Reading an antibody interface on a bacterial acyl-CoA thioesterase

The target was a bacterial acyl-CoA thioesterase, an enzyme that hydrolyses acyl-CoA to a free acid and coenzyme A. The site combined strands bearing small polar, hydrophobic and charged side chains with neighboring loops, including a polar stretch near the amino terminus.

Target sequence: MMDNNSNSYVTIELPVQWGDMDAAQHVNNTVYLRWIESARIQMFRKMQEGKLEFGKIIPILAWQDCKYIFPVTFPDQVIITVDVIELLEDRILCEGKIHSKKHERIVAISKTLLVAFDREESKKQQLPQKWTKSLTDFYGSSILK

Starting antibody Fv: VH: QVQLQQPGTDLVKPGASVKLSCKASGYEVRISALHWVKQRPGQGLEWIGNIWLISGDPNQNEKFKNKATLTVDKSSSTAYMHLSSLTSEDSAVYYCAIRLQDNYYWGQGTTLTVSS VL: DIVMTQSQKFMSTSVGDRVSVTCKASQNVGNFLAWYQQKPGQSPKALIYSATKRHSGVPDRFTGSGSGTDFTLTISDVQSEDLTEYFCEQYNNLPLTFGGGTKLEIK

Predicted complex (target, then binder):
């Protein structure tokens, strides 16, 4: 049996910019959320076979948290991972983790709840099969509950 | 958890080359830098360099630029250090190490003996 | 390269004592300083990171202090298993560099 959980669904690297820091001389907490968003966009691209196309059904963020574990400063680079930790027919719960390359440690963990939204009918929908297939192909069919 | 597997010993002749390995396993090891450290008998620790397992990007101590070459097989998370033109000064224990999640993991070391 | 100096190569102590191992950096390394313990024939074991923070599983009797250029590892209530060798390491700048080591011996 192949171990599909040895890698995260998405991994990206981003440089820390001087201007990401605020007056407290650490990266501002809102920047951490922007880093998580950048990784989440790559997750959508992967679920759509490399295309970032927003048609009738779009993913919307219903809820998000972030636990700030360690302060980041410039210069640094961060590695951001995103994985699905719960998959239902109508929602995806993701976990994002941010690692500092300079400090070689985790610096934040964020959970994000995503739902599918039909922007033409202005209502919540079941997740597109394309998205759930990509996730079950990666994690195995048992992730879908 | 994180485990680093190194061969225990290697015996080589002067002038030869050797390729030392360190296989990393465990959750999230791919996002770590793998460090190589040299320790001669009765002496301290000397940093050779590191390599990021996800990208293969190395950082190397200038002192070792003509001695050591660091590579990685990304699919197996196995790091390699190629040591060339071996002399008795290269006889040492070579450790690999990873820092992850407030923990620091060391391999058991490979004892390299360069002897005619 | 940043030179890390541990001026005492050997220190004598007794079980139950308090001992301090010092480490001096040739230039400011901030708090990017680690302490390691190494027993004969074994890999180094990390004790302290960020100059003052204990790794998980490290006993409270190990305390790191200092910043910038002057650093101290203090072992309170020395145990027999603590009578081994200790190294500092700076990781502020590449190349990473280690102190020469301090071996604790029984008095």
């Amino acid at each position: 049996m192949m171990d599909n959980n040895s890698n995260s669904y998405v991994t990206i690297e981003l440089p820390v910019q001087w201007g990401d820091m605020d007056a407290a001389q650490h990266v501002n907490n809102t920047v951490y959320l922007r880093w998580i968003e950048s990784a989440r966009i790559q997750m959508f691209r992967k679920m759509q076979e490399g295309k970032l196309e927003f048609g009738k059904i779009i993913p919307i963020l219903a809820w998000q948290d972030c636990k700030y574990i360690f302060p980041v400063t410039f210069p640094d680079q961060v590695i951001i991972t995103v994985d699905v930790i719960e998959l239902l027919e109508d929602r995806i719960l993701c976990e994002g983790k941010i690692h500092s390359k300079k400090h070689e440690r985790i610096v934040a963990i964020s959970k994000t709840l995503l739902v599918a939204f039909d922007r033409e009918e202005s209502k919540k929908q079941q997740l597109p099969q394309k998205w759930t297939k990509s996730l079950t192909d990666f994690y195995g069919s048992s992730i879908l509950k | 958890q994180v485990q680093l597997q190194q061969p225990g010993t290697d015996l080589v002749k002067p002038g030869a080359s050797v390729k030392l390995s360190c296989k990393a396993s465990g959750y999230e090891v791919r996002i770590s830098a793998l460090h190589w450290v040299k320790q001669r008998p009765g002496q301290g620790l000397e940093w050779i360099g590191n390599i990021w397992l996800i990208s293969g990007d190395p950082n190397q101590n200038e002192k070792f630029k003509n001695k050591a070459t660091l590579t990685v097989d990304k699919s197996s998370s196995t790091a390699y250090m190629h040591l060339s033109s071996l002399t008795s000064e290269d006889s040492a224990v070579y450790y690999c190490a990873i820092r992850l999640q407030d923990n620091y993991y060391w391999g058991q070391g490979t004892t390299l003996t360069v002897s005619s | 390269d940043i030179v890390m100096t541990q001026s005492q190569k050997f220190m004598s102590t007794s079980v139950g004592d308090r001992v301090s191992v010092t480490c001096k950096a040739s230039q400011n390394v901030g708090n990017f300083l680690a302490w390691y313990q190494q027993k004969p024939g074994q890999s180094p074991k990390a004790l302290i990171y960020s100059a003052t923070k204990r790794h998980s599983g490290v006993p409270d009797r190990f305390t790191g202090s200092g910043s910038g250029t002057d650093f101290t590892l203090t072992i309170s209530d020395v145990q027999s298993e603590d009578l081994t060798e200790y190294f500092c390491e700076q990781y502020n700048n590449l190349p990473l560099t280690f102190g020469g080591g301090t071996k604790l011996e029984i008095k």

All structures and outcomes here were computed rather than measured, so experiments might show something different. Binder residues carry H: for the heavy chain or L: for the light chain, and unprefixed residues belong to the target. Numbering is sequential along each chain, without an antibody scheme.

At the start, CDR-H1 placed H:Glu28 in a salt bridge with Lys97, H:Arg30 against Asn7, and H:Ile31 on Ile79 and His99. In CDR-H2, H:Trp52 lay against Ile79 and Lys101, and H:Ile54 against Thr11. Glu104 took a hydrogen bond from H:His35 and a salt bridge from H:Arg99 of CDR-H3, while H:Asp102 paired with Arg105. The light chain contributed L:Phe32, resting on Lys102 and His103.

H:Leu100→Asn + H:Gln101→Asp, in CDR-H3, left the predicted hold on the target tighter than at the start. Position 100 made only glancing contact before and after. H:Gln101 had also merely brushed the target, but H:Asp101 formed a backbone-to-backbone hydrogen bond with Glu104, bonded to the backbone of Ile106 and packed against that residue. Elsewhere, H:Tyr27 gained a hydrogen bond to Lys97. The contacts suggested better anchoring along the target strand, although the edits were not tested separately. Both were carried forward.

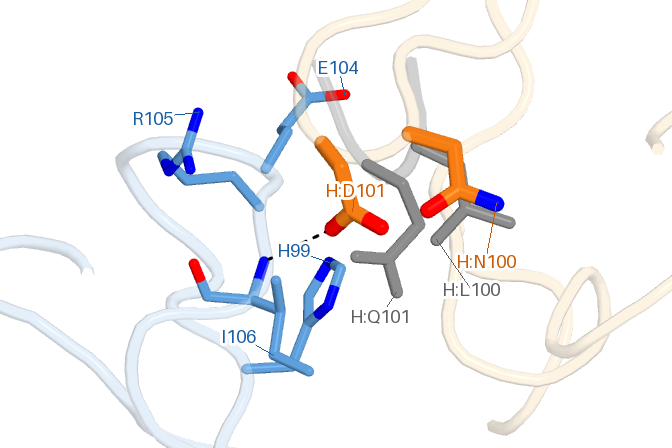
H:Leu100→Asn + H:Gln101→Asp beside His99, Glu104, Arg105 and Ile106, with old side chains gray, new ones orange and target residues blue. Each close-up shows one of several predicted models, with close polar atoms joined by dashes; the discussion ignores those that don't recur across predictions.

H:Ala33→Gly + L:Lys53→Asp, in CDR-H1 and CDR-L2, had a roughly neutral influence on predicted binding. Alanine and glycine both just grazed Glu104, and light-chain position 53 found no steady partner with either charge. H:Asp57 gained a salt bridge to Lys101 and L:Phe32 reached Phe70, while H:Arg99 lost its packing against Glu104. Neither edit was kept.

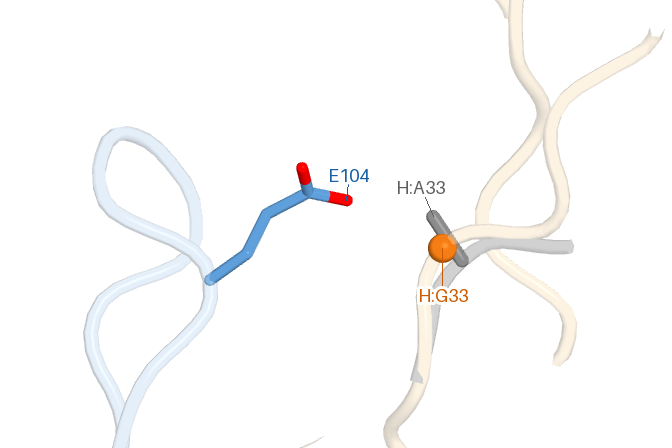
H:Ala33→Gly beside Glu104.

The H:Arg30→His variant engaged the target in the model about as strongly as the best design so far. Arginine had hydrogen-bonded to Asn7 and Thr11, whereas histidine only skimmed Asn5, Ser6 and Asn7, and H:Asp57 came near the like-charged Glu13. Perhaps the arginine's bonds were worth little, since exposed polar groups can bond to water instead. Arginine stayed.

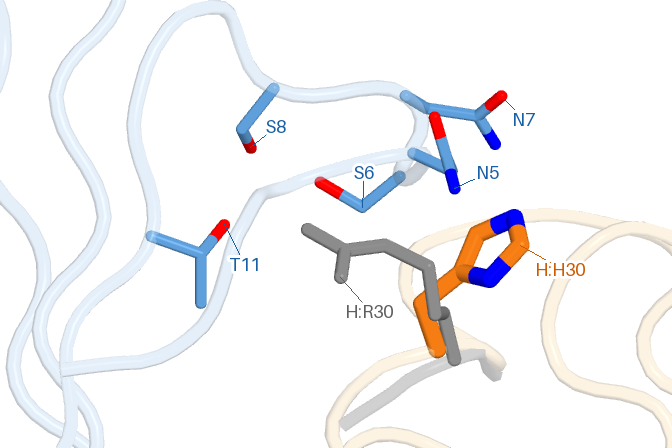
H:Arg30→His near Asn5, Ser6, Asn7 and Thr11.

Carrying H:Glu28→Gln + H:Ile31→Leu in CDR-H1, the binder was predicted to attach more firmly. Glutamine gave up the salt bridge to Lys97, and leucine settled on Thr81 where isoleucine had met Ile79 and His99. H:Asp57 gained a salt bridge to Lys101 but also approached Glu13. Leucine branches farther from the backbone than isoleucine and may have fitted the strand surface better, but neither edit could be credited alone. Both entered the best design so far.

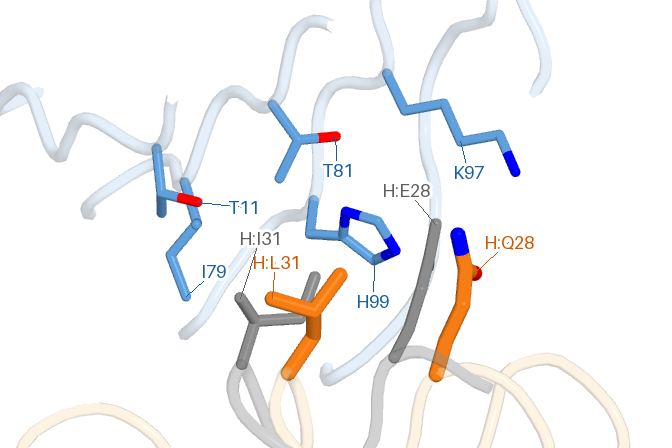
H:Glu28→Gln + H:Ile31→Leu near Ile79, Thr81, Lys97 and His99.

H:Ala33→Phe left the computed hold far looser than that of the best design so far. Alanine had sat lightly beside Glu104, and with phenylalanine the binder could not be placed reliably. Since glycine had been tolerated, the likely problem was too little room for a ring. Alanine was retained.

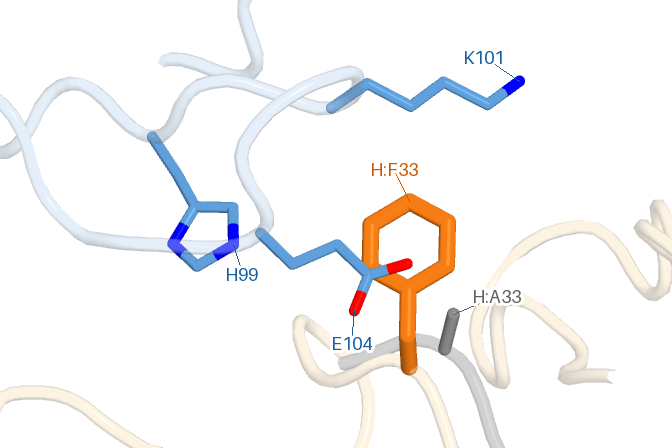
H:Ala33→Phe near His99, Lys101 and Glu104.

H:Trp52→Gln, within CDR-H2, disfavored predicted binding. Tryptophan had spread across Ile79, Lys101 and Glu104, while glutamine reached only Lys101. A broad indole ring can cover both a hydrophobic residue and the carbon stems of charged ones, which probably explained its advantage. The edit was dropped.

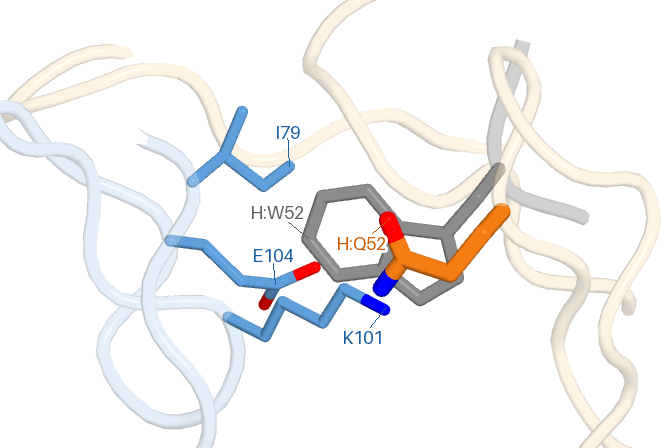
H:Trp52→Gln beside Ile79, Lys101 and Glu104.

The H:Asp102→Gln variant was predicted to engage the target less strongly than the best design so far. The CDR-H3 aspartate had formed a salt bridge with Arg105, but neutral glutamine made no lasting contact. H:Tyr27 also lost its bond to Lys97, though L:Phe32 gained packing on Phe70. The charge pair appeared to matter, and aspartate stayed.

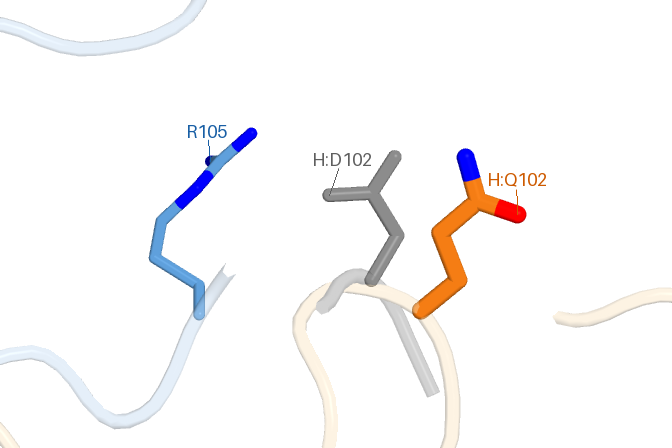
H:Asp102→Gln beside Arg105.

With H:Gln28→Leu + H:Arg30→His, the binder was expected to attach less firmly. Leucine packed against Lys97, which glutamine had only grazed. Histidine, however, exchanged the arginine's packing and hydrogen bonds at Ser6 and Asn7 for faint contacts, and the binder shifted on the target. Because histidine had been neutral in an earlier background, the fault might have lain with leucine or with the combination. Neither was kept.

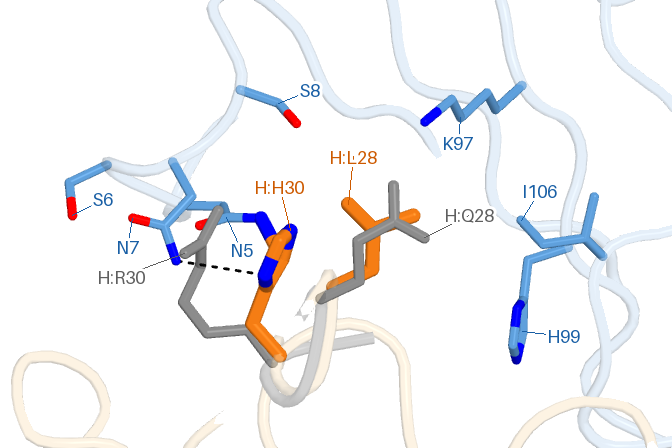
H:Gln28→Leu + H:Arg30→His near Ser6, Asn7, Ser8 and Lys97.

H:Leu31→Ser left the modelled hold much looser. Leucine had rested on Thr81, and the serine variant yielded no dependable arrangement of the complex. A small hydroxyl-bearing side chain presumably could not replace that nonpolar bulk. Leucine remained.

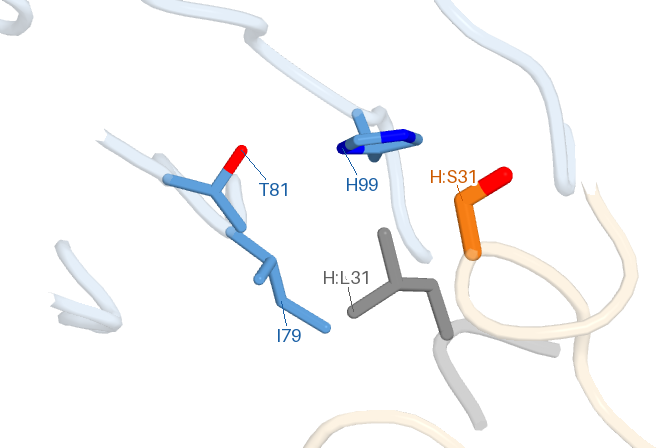
H:Leu31→Ser near Ile79, Thr81 and His99.

H:Leu31→Gln + H:Trp52→Arg strongly disfavored predicted binding. The original residues had together covered Thr81, Ile79, Lys101 and Glu104, while their replacements gave no trustworthy placement from which to read contacts. The blame could not be divided, but the result agreed with the earlier losses from polar side chains at each position. Both edits were discarded.

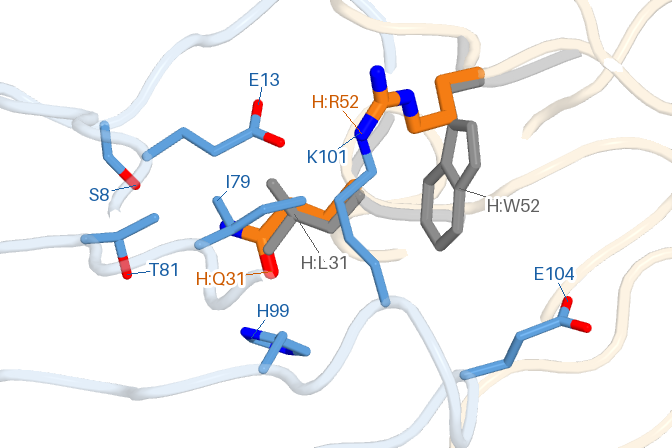
H:Leu31→Gln + H:Trp52→Arg, laid onto the earlier design's pose, near Ile79, Thr81, Lys101 and Glu104.

The H:Arg30→Tyr variant engaged the target far more strongly in the prediction than the best design so far. Arginine had contacted Ser6 and Asn7. Tyrosine lay against Asn7 and Thr11 and hydrogen-bonded to Thr11 and the backbone of Ser8. H:Gln28 also gained a bond to Ser8, although the links from H:Tyr27 to Lys97 and H:Asp57 to Lys101 disappeared. A rigid ring tipped with a hydroxyl plausibly bridged loop and strand better than flexible arginine or shorter histidine. Tyrosine was carried forward.

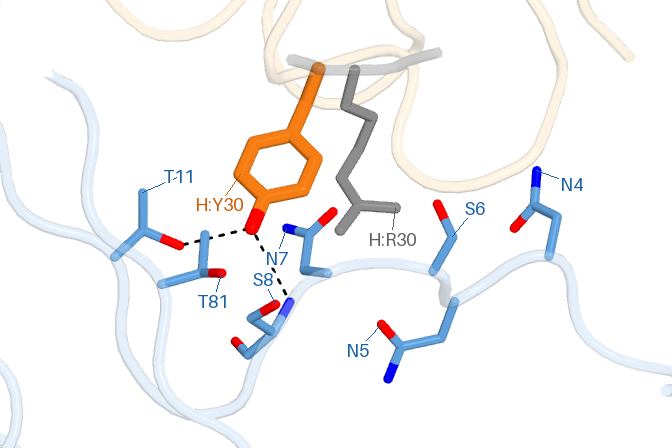
H:Arg30→Tyr near Ser6, Asn7, Ser8 and Thr11.

Carrying H:Asn100→Arg in CDR-H3, the binder was predicted to attach more firmly. Both side chains made only slight contact with Glu104, so the contacts did not explain the gain. Arginine joined the best design so far.

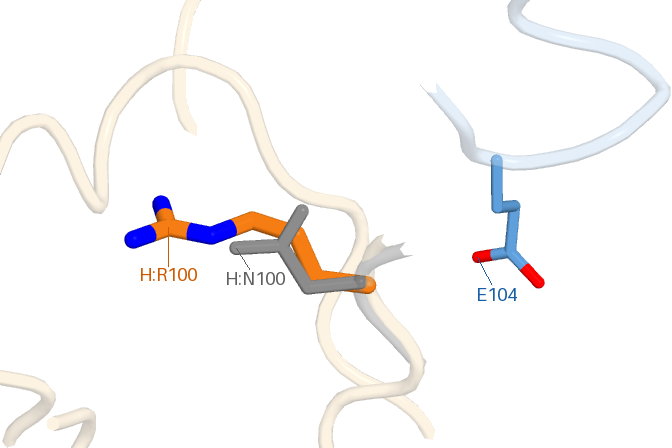
H:Asn100→Arg beside Glu104.

H:Asp101→Trp left the computed hold far looser. Tryptophan still packed against Arg105, but the hydrogen bonds to the backbones of Glu104 and Ile106 vanished, as did the neighboring salt bridge from H:Asp102 to Arg105. The bulky ring probably kept CDR-H3 from lying close along the strand. Aspartate was retained.

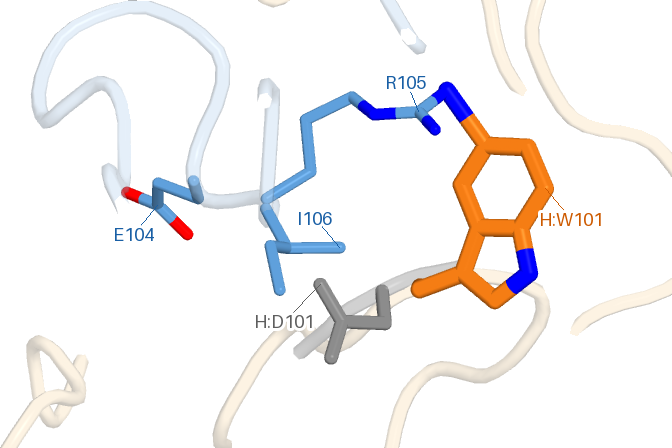
H:Asp101→Trp beside Glu104, Arg105 and Ile106.

H:Tyr30→Arg, restoring the starting residue, disfavored predicted binding. Arginine hydrogen-bonded to Asn7, Thr11 and the backbone of Ser6, but lacked tyrosine's packing on Thr11 and its bond to Ser8. H:Trp52 also lost its packing on Glu104. Hydrogen bonding alone apparently could not replace the fit of the ring, and tyrosine stayed.

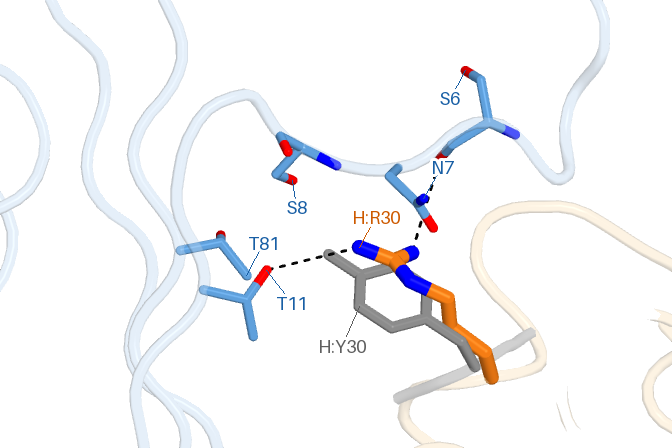
H:Tyr30→Arg near Ser6, Asn7, Ser8 and Thr11.

The best design overall differed from the start by H:Glu28→Gln + H:Arg30→Tyr + H:Ile31→Leu + H:Leu100→Arg + H:Gln101→Asp. It was predicted to bind far better than the starting design, and its interface was modelled with confidence.

Final design: VH: QVQLQQPGTDLVKPGASVKLSCKASGYQVYLSALHWVKQRPGQGLEWIGNIWLISGDPNQNEKFKNKATLTVDKSSSTAYMHLSSLTSEDSAVYYCAIRRDDNYYWGQGTTLTVSS VL: DIVMTQSQKFMSTSVGDRVSVTCKASQNVGNFLAWYQQKPGQSPKALIYSATKRHSGVPDRFTGSGSGTDFTLTISDVQSEDLTEYFCEQYNNLPLTFGGGTKLEIK

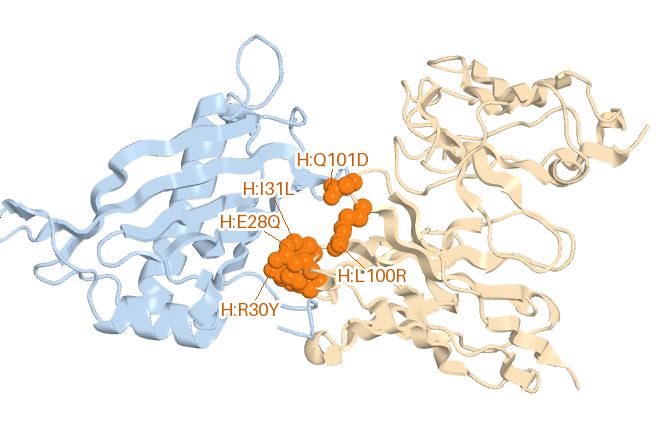
The whole final complex, with the target pale blue, the binder pale orange and side chains that differ from the start as orange spheres.

Against this target, the predictions favored an interface carried mainly by the heavy chain. They preferred a hydrogen-bonding aromatic, H:Tyr30, across Asn7, Ser8 and Thr11, the nonpolar H:Leu31 on Thr81 and His99, and the broad ring of H:Trp52 over Ile79, Lys101 and Glu104. In CDR-H3 they favored short acidic residues, with H:Asp101 along the target backbone and H:Asp102 paired with Arg105. H:Arg100 helped for no visible reason, and H:Gln28 was supported only as part of a pair. H:His35 and H:Arg99 at Glu104, along with the packing residues H:Ile54 and L:Phe32, remained in contact but were never varied.

The predictions argued against bulky rings at heavy-chain positions 33 and 101, polar replacements for H:Leu31 or H:Trp52, and removing the charge of H:Asp102.